# Minibinder recognition of a DUF4783 domain-containing protein

The target is a DUF4783 domain-containing protein from a Bacteroidales bacterium.

Target sequence: MKKKVLIGLTLCLLLTPLLAQPSNQITQALSKGDINTLSQFLGDEVALTINKESKELSKKDTTEELVAFFSKNKVISFEMKHQGDRNGSAYIMGELTTSNGAFRVNCFLKKSDKGLYIHRIRIEK

Starting binder: PEELLKEMQDFEDVLKDMFEEIIDLIKNAKNPKSKKRARSRIDDFITFRGFFYEFLAKKMEELQ

This is the structural model for those sequences.
Amino acid sequence: MKKKVLIGLTLCLLLTPLLAQPSNQITQALSKGDINTLSQFLGDEVALTINKESKELSKKDTTEELVAFFSKNKVISFEMKHQGDRNGSAYIMGELTTSNGAFRVNCFLKKSDKGLYIHRIRIEK
Amino acid sequence: PEELLKEMQDFEDVLKDMFEEIIDLIKNAKNPKSKKRARSRIDDFITFRGFFYEFLAKKMEELQ
């Protein structure tokens, strides 16, 4: 009884993303259109660009804009093309395939006391 | 080779758009908040250009 529970918990920990880097969690969220998970990585203020229209938004307003974007563009998949980590900054670029075609997505992250956070997102055709 | 061309174009397109945004932000940076925003966008450009250079360096290594 106890050994089976312990083995199950150990297996869950090995399979969970708790050890995954923020970039892996972000790319998985993008692949599923999972705004709840993605919003956990948003900074207090985010520069959001969608098709060359740029806005400086709060975390809340950015979340609302992304919800609107994904409700109009149902995610089929996300393929990460490039990622990097440099001088306390991180970056993800990939192709988001949706019901309305493909978009190039760029996420820019910075390091804080609490880990990496997204301060800039670009979504472009 | 078509995928390499697309990767190069993706980097260049993003760099071009970021550069154009920086020019507008510098022209309109009149108070501490807008100046801070302009500096943040310049930092993003420098950082992203660094990632592009790392991509190119990896391509150079593959040619050895």
């Amino acid at each position: 009884m106890k050994k089976k529970v312990l083995i199950g918990l150990t297996l869950c920990l090995l399979l969970t993303p708790l050890l995954a880097q923020p970039s892996n969690q972000i790319t998985q969220a993008l692949s599923k259109g999972d705004i709840n998970t993605l919003s956990q990585f948003l900074g207090d203020e985010v520069a959001l660009t969608i098709n060359k229209e740029s806005k400086e938004l709060s975390k809340k307003d950015t979340t609302e804009e992304l919800v609107a974007f994904f409700s109009k563009n149902k995610v089929i998949s996300f393929e990460m093309k490039h990622q990097g980590d440099r001088n306390g900054s991180a970056y993800i670029m990939g192709e988001l395939t949706t019901s309305n075609g493909a978009f190039r997505v760029n996420c820019f992250l910075k390091k804080s006391d609490k880990g990496l956070y997204i301060h800039r997102i670009r979504i472009e055709k | 080779p078509e995928e390499l061309l697309k990767e190069m174009q993706d980097f260049e397109d993003v760099l071009k758009d970021m550069f154009e945004e920086i020019i507008d932000l510098i022209k309109n940076a009149k108070n501490p908040k807008s100046k801070k925003r302009a500096r943040s966008r310049i930092d993003d450009f420098i950082t992203f250009r660094g990632f592009f250079y790392e991509f190119l360096a990896k391509k150079m290594e593959e040619l050895q």

All structures and binding changes described here are computational predictions, not measurements.

## The target's basic strands

The first step, p.Met18Glu with p.Asp44Gln in the binder, is predicted to impair binding, so the starting design remains the current lead. Glu18 replaces methionine's packing against target Phe108 and Arg120 with salt bridges to Arg120 and Arg122. Gln44 still touches target His119 but loses aspartate's hydrogen bond to it and salt bridge to Arg120. The new ion pairs apparently do not repay these losses.

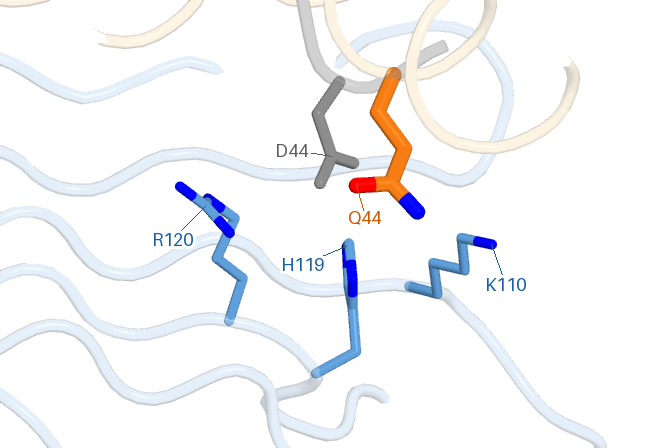
Binder p.Asp44Gln near target His119 and Arg120, with the old side chain gray, the new one orange and target residues blue. Here and below, any dashes link polar atoms that lie close in one sampled model; a bond that most other predictions lack is treated as absent in the text.

Combining p.Glu21Lys, p.Arg37Lys and p.Asp44Thr is predicted to impair binding severely. The variant cannot be placed reliably, so its contacts are unknown. It removes both acids that paired with target Arg120 and puts a positive charge in place of one, a plausible source of repulsion.

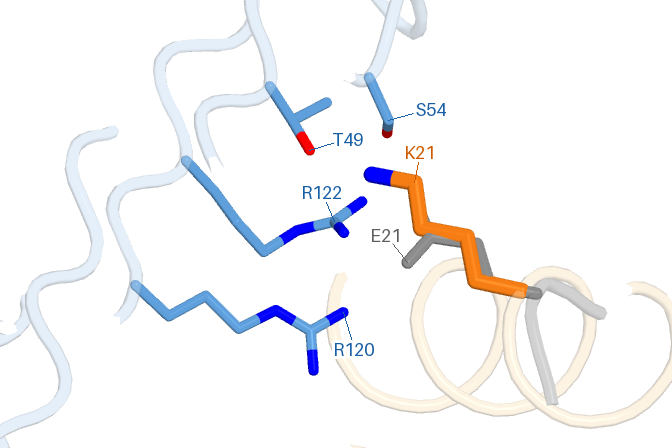
Binder p.Glu21Lys, laid onto the earlier design's pose, near target Ser54, Arg120 and Arg122.

## Around target His82 and Tyr91

With p.Asp10His and p.Phe11Tyr, predicted binding weakens and the pose is again uncertain. In the current lead, Asp10 pairs with target Arg104, while Phe11 rests against target His82 and Met93. This step cannot show which substitution matters.

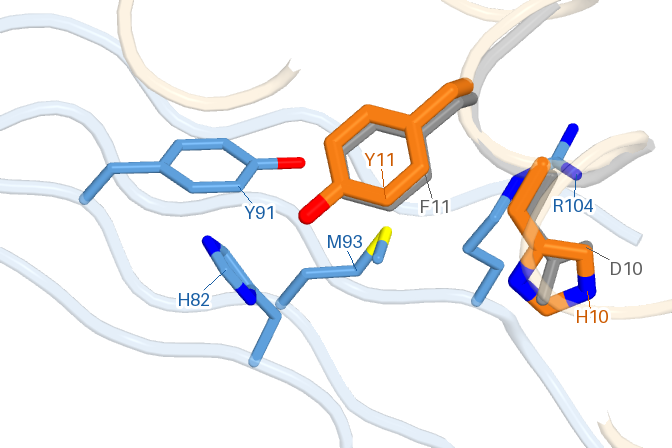
Binder p.Asp10His and p.Phe11Tyr near target His82, Met93 and Arg104.

The pair p.Asp17Pro and p.Phe51Ile is also predicted to impair binding. Proline gives up salt bridges to target Lys52 and Arg122 and may distort the binder's first helix. Phe51 covers target Gly84, Asp85, Arg86, Ala90 and Tyr91, whereas the smaller isoleucine reaches only Gly84 and Tyr91.

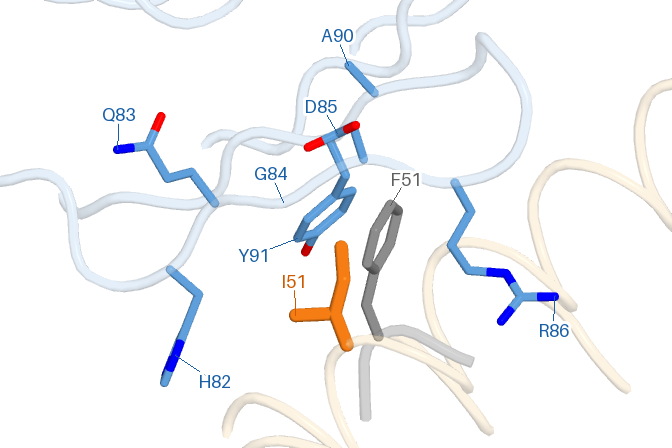
Binder p.Phe51Ile against target Gly84 to Arg86, Ala90 and Tyr91.

## Facing target Arg120

Together, p.Pro1Ser, p.Arg41Asn and p.Glu61Lys are predicted to improve binding greatly, and all enter the current lead. Binder positions 1 and 61 make no lasting contact with the target. Arg41 paired with target Glu56 but lay close to the like-charged Arg120. Neutral Asn41 hydrogen-bonds to Arg120 instead, and binder Asp44 settles against target Arg120 and Phe108. Relief of repulsion is the likeliest explanation, although position 41 is not tested alone.

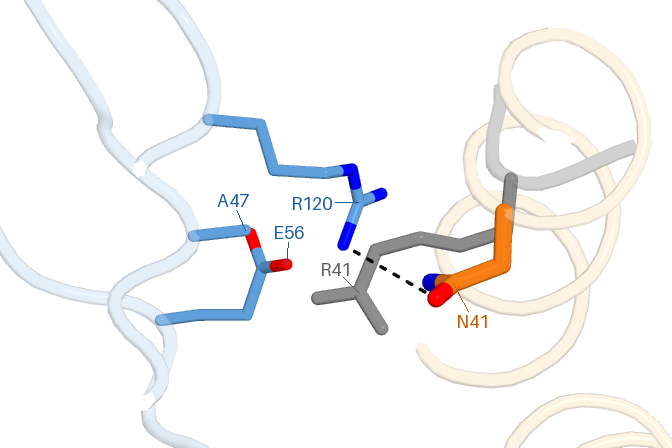
Binder p.Arg41Asn near target Glu56 and Arg120.

## The aromatic patch and its charged rim

A large predicted loss of binding follows p.Phe48Asn with p.Phe51Tyr. Asn48 hydrogen-bonds to target Tyr91 but no longer reaches Met93. Tyr51 keeps the old ring contacts and adds hydrogen bonds to target Ser89 and the Ala90 backbone. Polar groups must shed water to bind, so these bonds may be poor compensation for lost nonpolar surface.

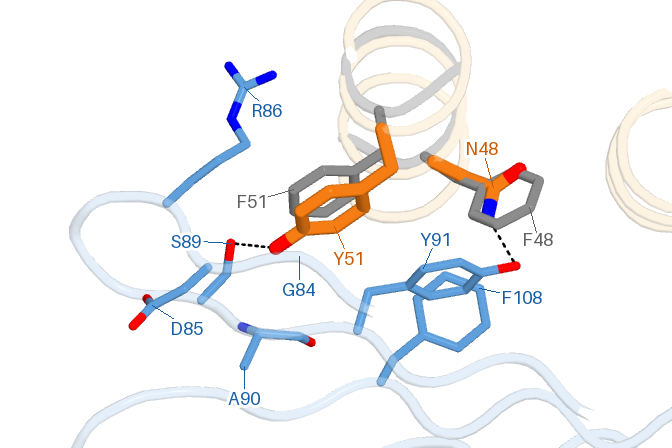
Binder p.Phe48Asn and p.Phe51Tyr near target Ser89, Ala90, Tyr91 and Phe108.

The substitutions p.Asp17Glu and p.Glu54Asp are predicted to improve binding and are carried forward. The longer Glu17 exchanges a salt bridge to target Lys52 for bridges to Arg104 and Arg122, though it remains near the acidic Glu124. Asp54 preserves the pairing with target Arg86. Extra reach at position 17 may explain the gain, even as binder Asp10 and Asp43 lose their salt bridges.

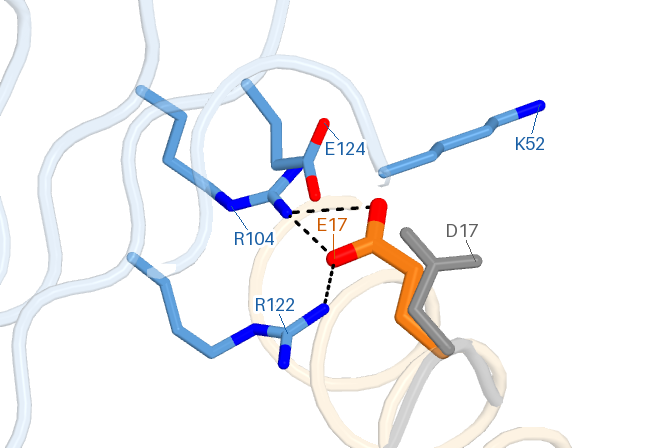
Binder p.Asp17Glu among target Lys52, Arg104, Arg122 and Glu124.

Introducing p.Glu3Phe, p.Met18Gln and p.Phe48Gly is predicted to impair binding sharply, and no dependable pose emerges. Binder Glu3 had no stable target partner, but Met18 and Phe48 both lay against target Phe108. Making one polar and removing the other's side chain probably strips that ring of its nonpolar cover.

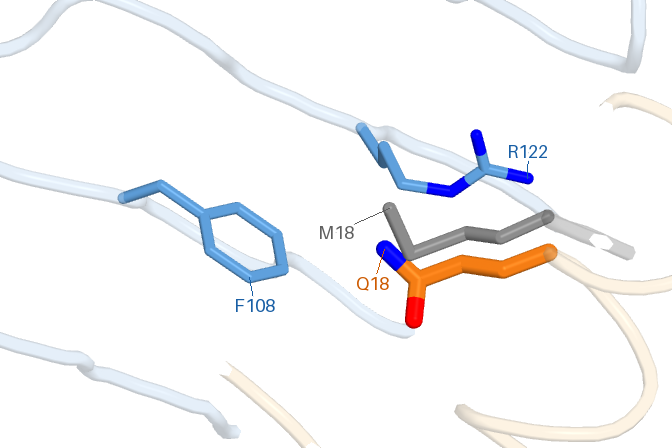
Binder p.Met18Gln near target Phe108 and Arg122.

Predicted binding is essentially unchanged by p.Asp24Lys, p.Arg37Val and p.Phe48Met, which are not kept. Binder position 24 stays clear of the target. Val37 still touches target Glu56, without arginine's salt bridge or its hydrogen bond to the Ser54 backbone. Met48 loses target Met93 but retains Tyr91 and Phe108, suggesting that a flexible hydrophobic chain can stand in for the ring.

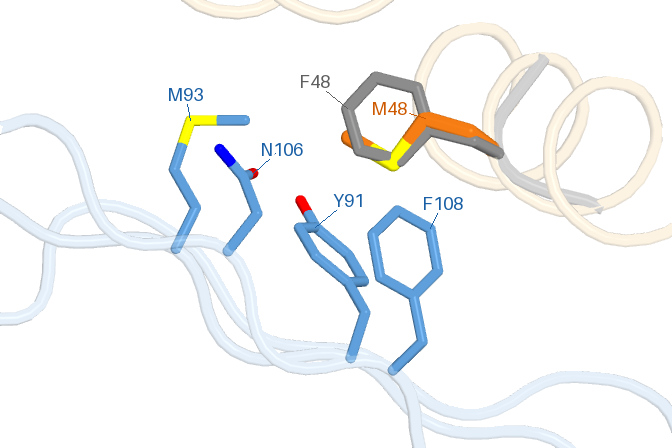
Binder p.Phe48Met near target Tyr91, Met93 and Phe108.

The step combining p.Gly50Ala, p.Phe51His and p.Phe55Thr is predicted to impair binding markedly. Ala50 gains contact with target Arg86, but His51 loses Ser89 and Ala90, and Thr55 only grazes the His82 against which phenylalanine rested. Smaller, more polar residues seem ill suited to this stretch.

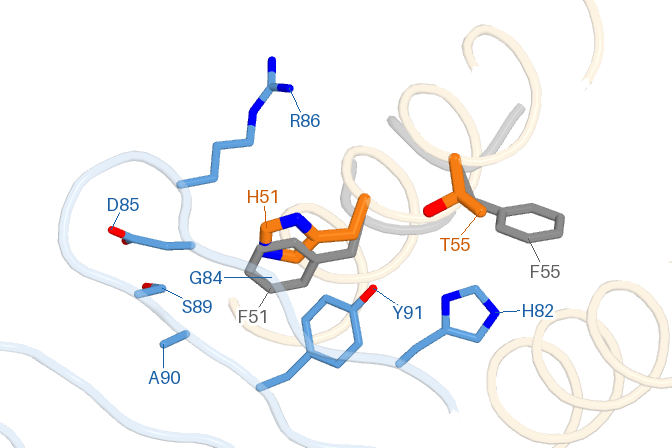
Binder p.Phe51His and p.Phe55Thr near target His82, Ser89, Ala90 and Tyr91.

## Beside target Arg104 and Arg120

The set p.Asp13Ile, p.Ser40Asn and p.Asn41Ala is predicted to improve binding and joins the current lead. Ile13 lies against target Arg104, which aspartate only brushed, and binder Asp10 gains a hydrogen bond to target His82. Asn40 and Ala41 make only marginal contact. The added packing may account for the gain, and the lost hydrogen bond from position 41 to target Arg120 appears dispensable.

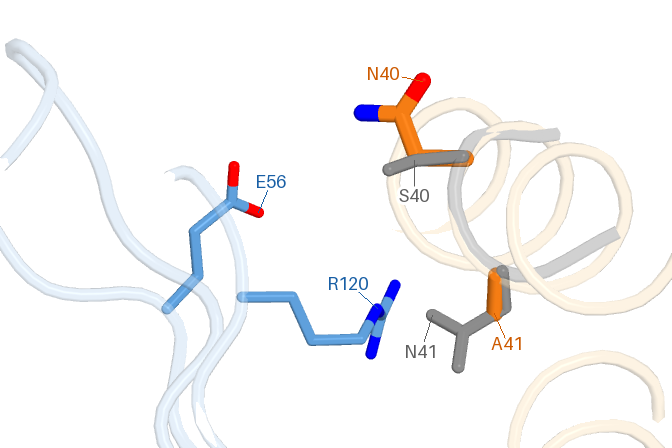
Binder p.Ser40Asn and p.Asn41Ala near target Glu56 and Arg120.

## The surface around target Met93

Making p.Phe11Tyr, p.Phe48Met and p.Arg49Val leaves predicted binding about level, and the current lead stands. Tyr11 keeps phenylalanine's contacts with target His82, Tyr91 and Met93 and adds a hydrogen bond to Tyr91. Met48 again gives up target Met93, while binder position 49 has no lasting partner.

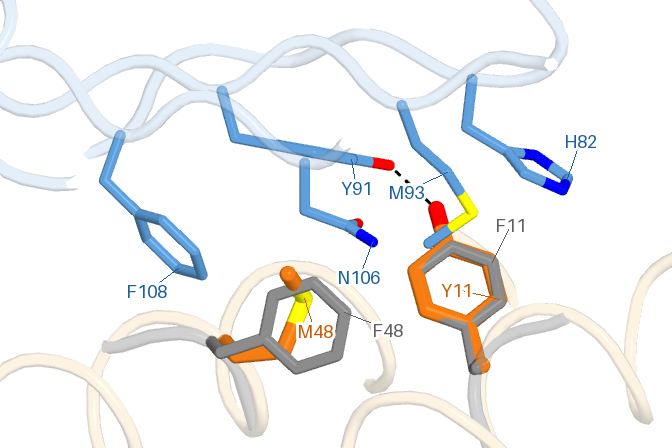
Binder p.Phe11Tyr and p.Phe48Met near target His82, Tyr91, Met93 and Phe108.

By comparison, p.Phe11Leu, p.Ala41Gln and p.Phe48Leu are predicted to impair binding. Leu11 keeps the same neighbours, Leu48 loses target Met93, and Gln41 hydrogen-bonds to target Arg120. Elsewhere, binder Asp10 parts from target His82, and Ile13 from Arg104. The leucines may fill the interface less well than rings, but the cause is not isolated.

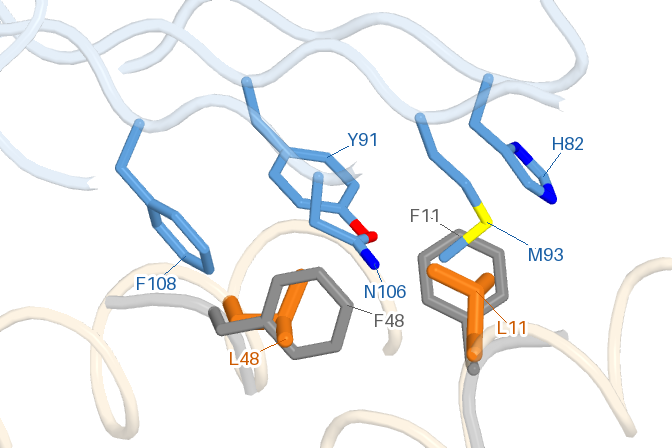
Binder p.Phe11Leu and p.Phe48Leu near target His82, Tyr91, Met93 and Phe108.

Pairing p.Phe11Tyr with p.Met60Glu has little predicted effect, and neither is retained. Tyr11 now hydrogen-bonds to target His82 while losing Tyr91 and Met93. Because binder position 60 is away from the interface, this suggests that tyrosine is tolerated but brings no advantage.

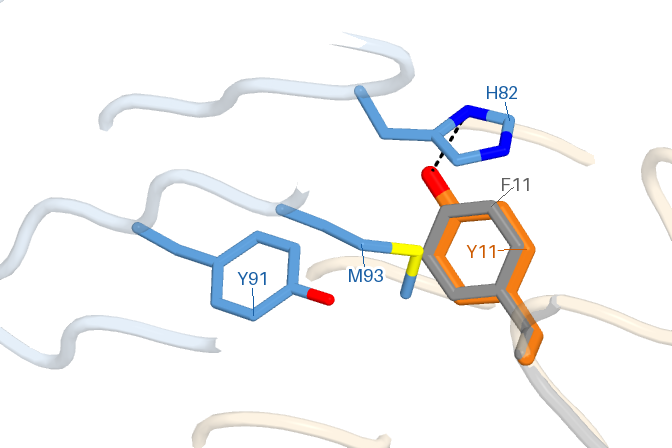
Binder p.Phe11Tyr near target His82, Tyr91 and Met93.

The combination p.Phe11Tyr, p.Val14Leu and p.Phe48Met is likewise predicted to be neutral and is set aside. Tyr11 hydrogen-bonds to target His82 and Tyr91. Leu14 keeps valine's contact with target Asn106 and extends to Met93, which Met48 relinquishes. These gains and losses may simply cancel.

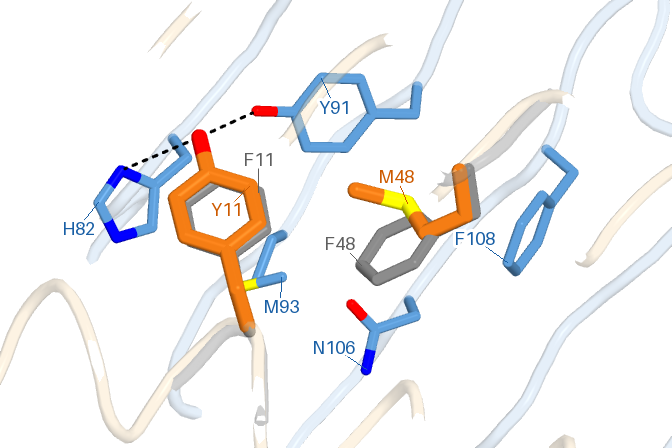
Binder p.Phe11Tyr and p.Phe48Met near target His82, Tyr91, Met93 and Asn106.

When p.Val14Leu accompanies p.Asp10His, the step is predicted to impair binding strongly. His10 abandons target His82, losing aspartate's hydrogen bond, and lies against Met93, Gly94 and Arg104. Leu14 touches target Tyr91 and Asn106. Since leucine appeared in a neutral variant, histidine is the likelier cause.

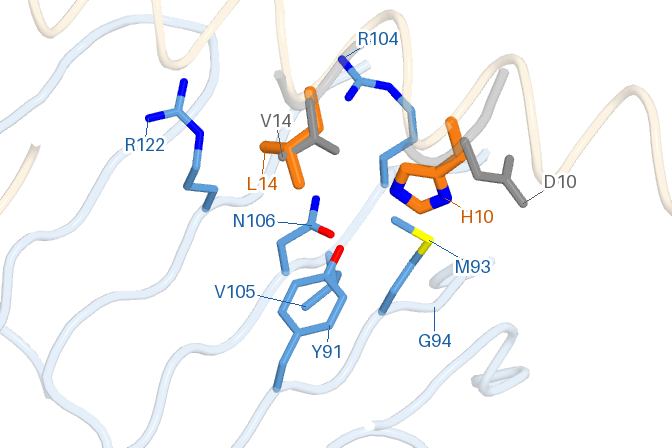
Binder p.Asp10His and p.Val14Leu near target Tyr91, Met93, Arg104 and Asn106.

Applied to the current lead, p.Asp10His with p.Phe11Tyr produces a large predicted drop in binding. His10 again leaves target His82 for Arg104, Tyr11 loses target Tyr91, and binder Phe48 loses target Met93. Every variant with His10 fares worse, whereas those with Tyr11 and Asp10 hold level. Position 10 therefore seems to prefer a small acid between the target's histidine and arginine.

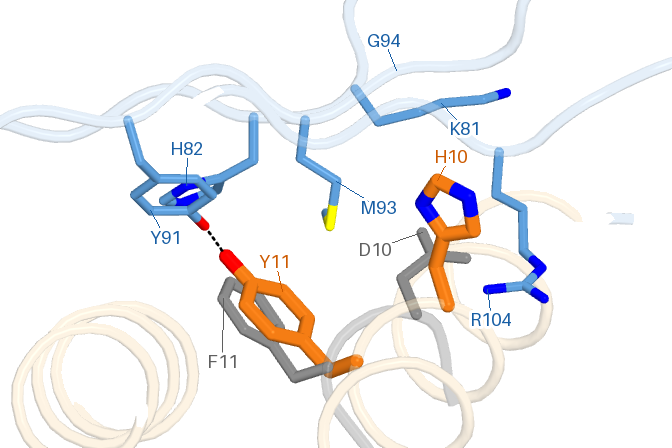
Binder p.Asp10His and p.Phe11Tyr near target His82, Tyr91, Met93 and Arg104.

## What the target asks of a binder

The best design carries p.Pro1Ser, p.Asp13Ile, p.Asp17Glu, p.Ser40Asn, p.Arg41Ala, p.Glu54Asp and p.Glu61Lys. It is predicted to bind far better than the starting design, and its interface is modelled with confidence.

Best design: SEELLKEMQDFEIVLKEMFEEIIDLIKNAKNPKSKKRARNAIDDFITFRGFFYDFLAKKMKELQ

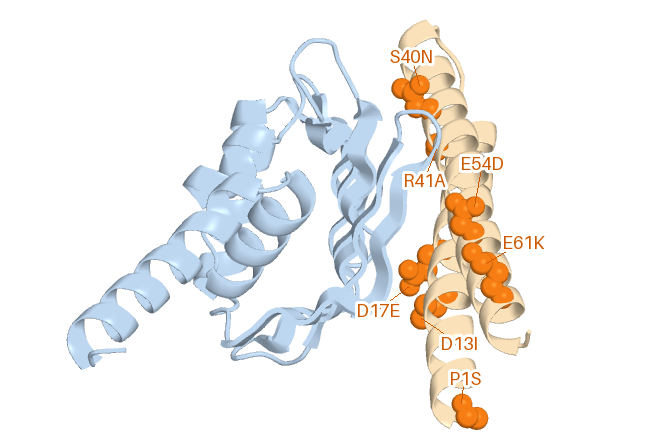
The final complex, with the target pale blue, the binder pale orange and side chains that differ from the start as orange spheres.

The predictions favor a nonpolar centre: binder Phe11, Met18, Phe48, Phe51 and Phe55 covering target His82, Tyr91, Met93, Phe108 and the segment from Gly84 to Ala90. Tyrosine at 11 and methionine at 48 appear acceptable, and Ile13 seems to suit the flank of target Arg104.

Around this centre, they favor binder acids: Asp10 at target His82, Glu17 at Arg104, Glu21 at Arg120 and Arg122, Asp44 at His119 and Arg120, and Asp54 at Arg86. Binder position 41 does best small and uncharged.

Most of these preferences are inferred from combined substitutions. On that evidence, the predictions disfavor positive charge facing target Arg120, histidine at binder position 10, proline within the first helix, and giving up central nonpolar surface for extra hydrogen bonds or salt bridges.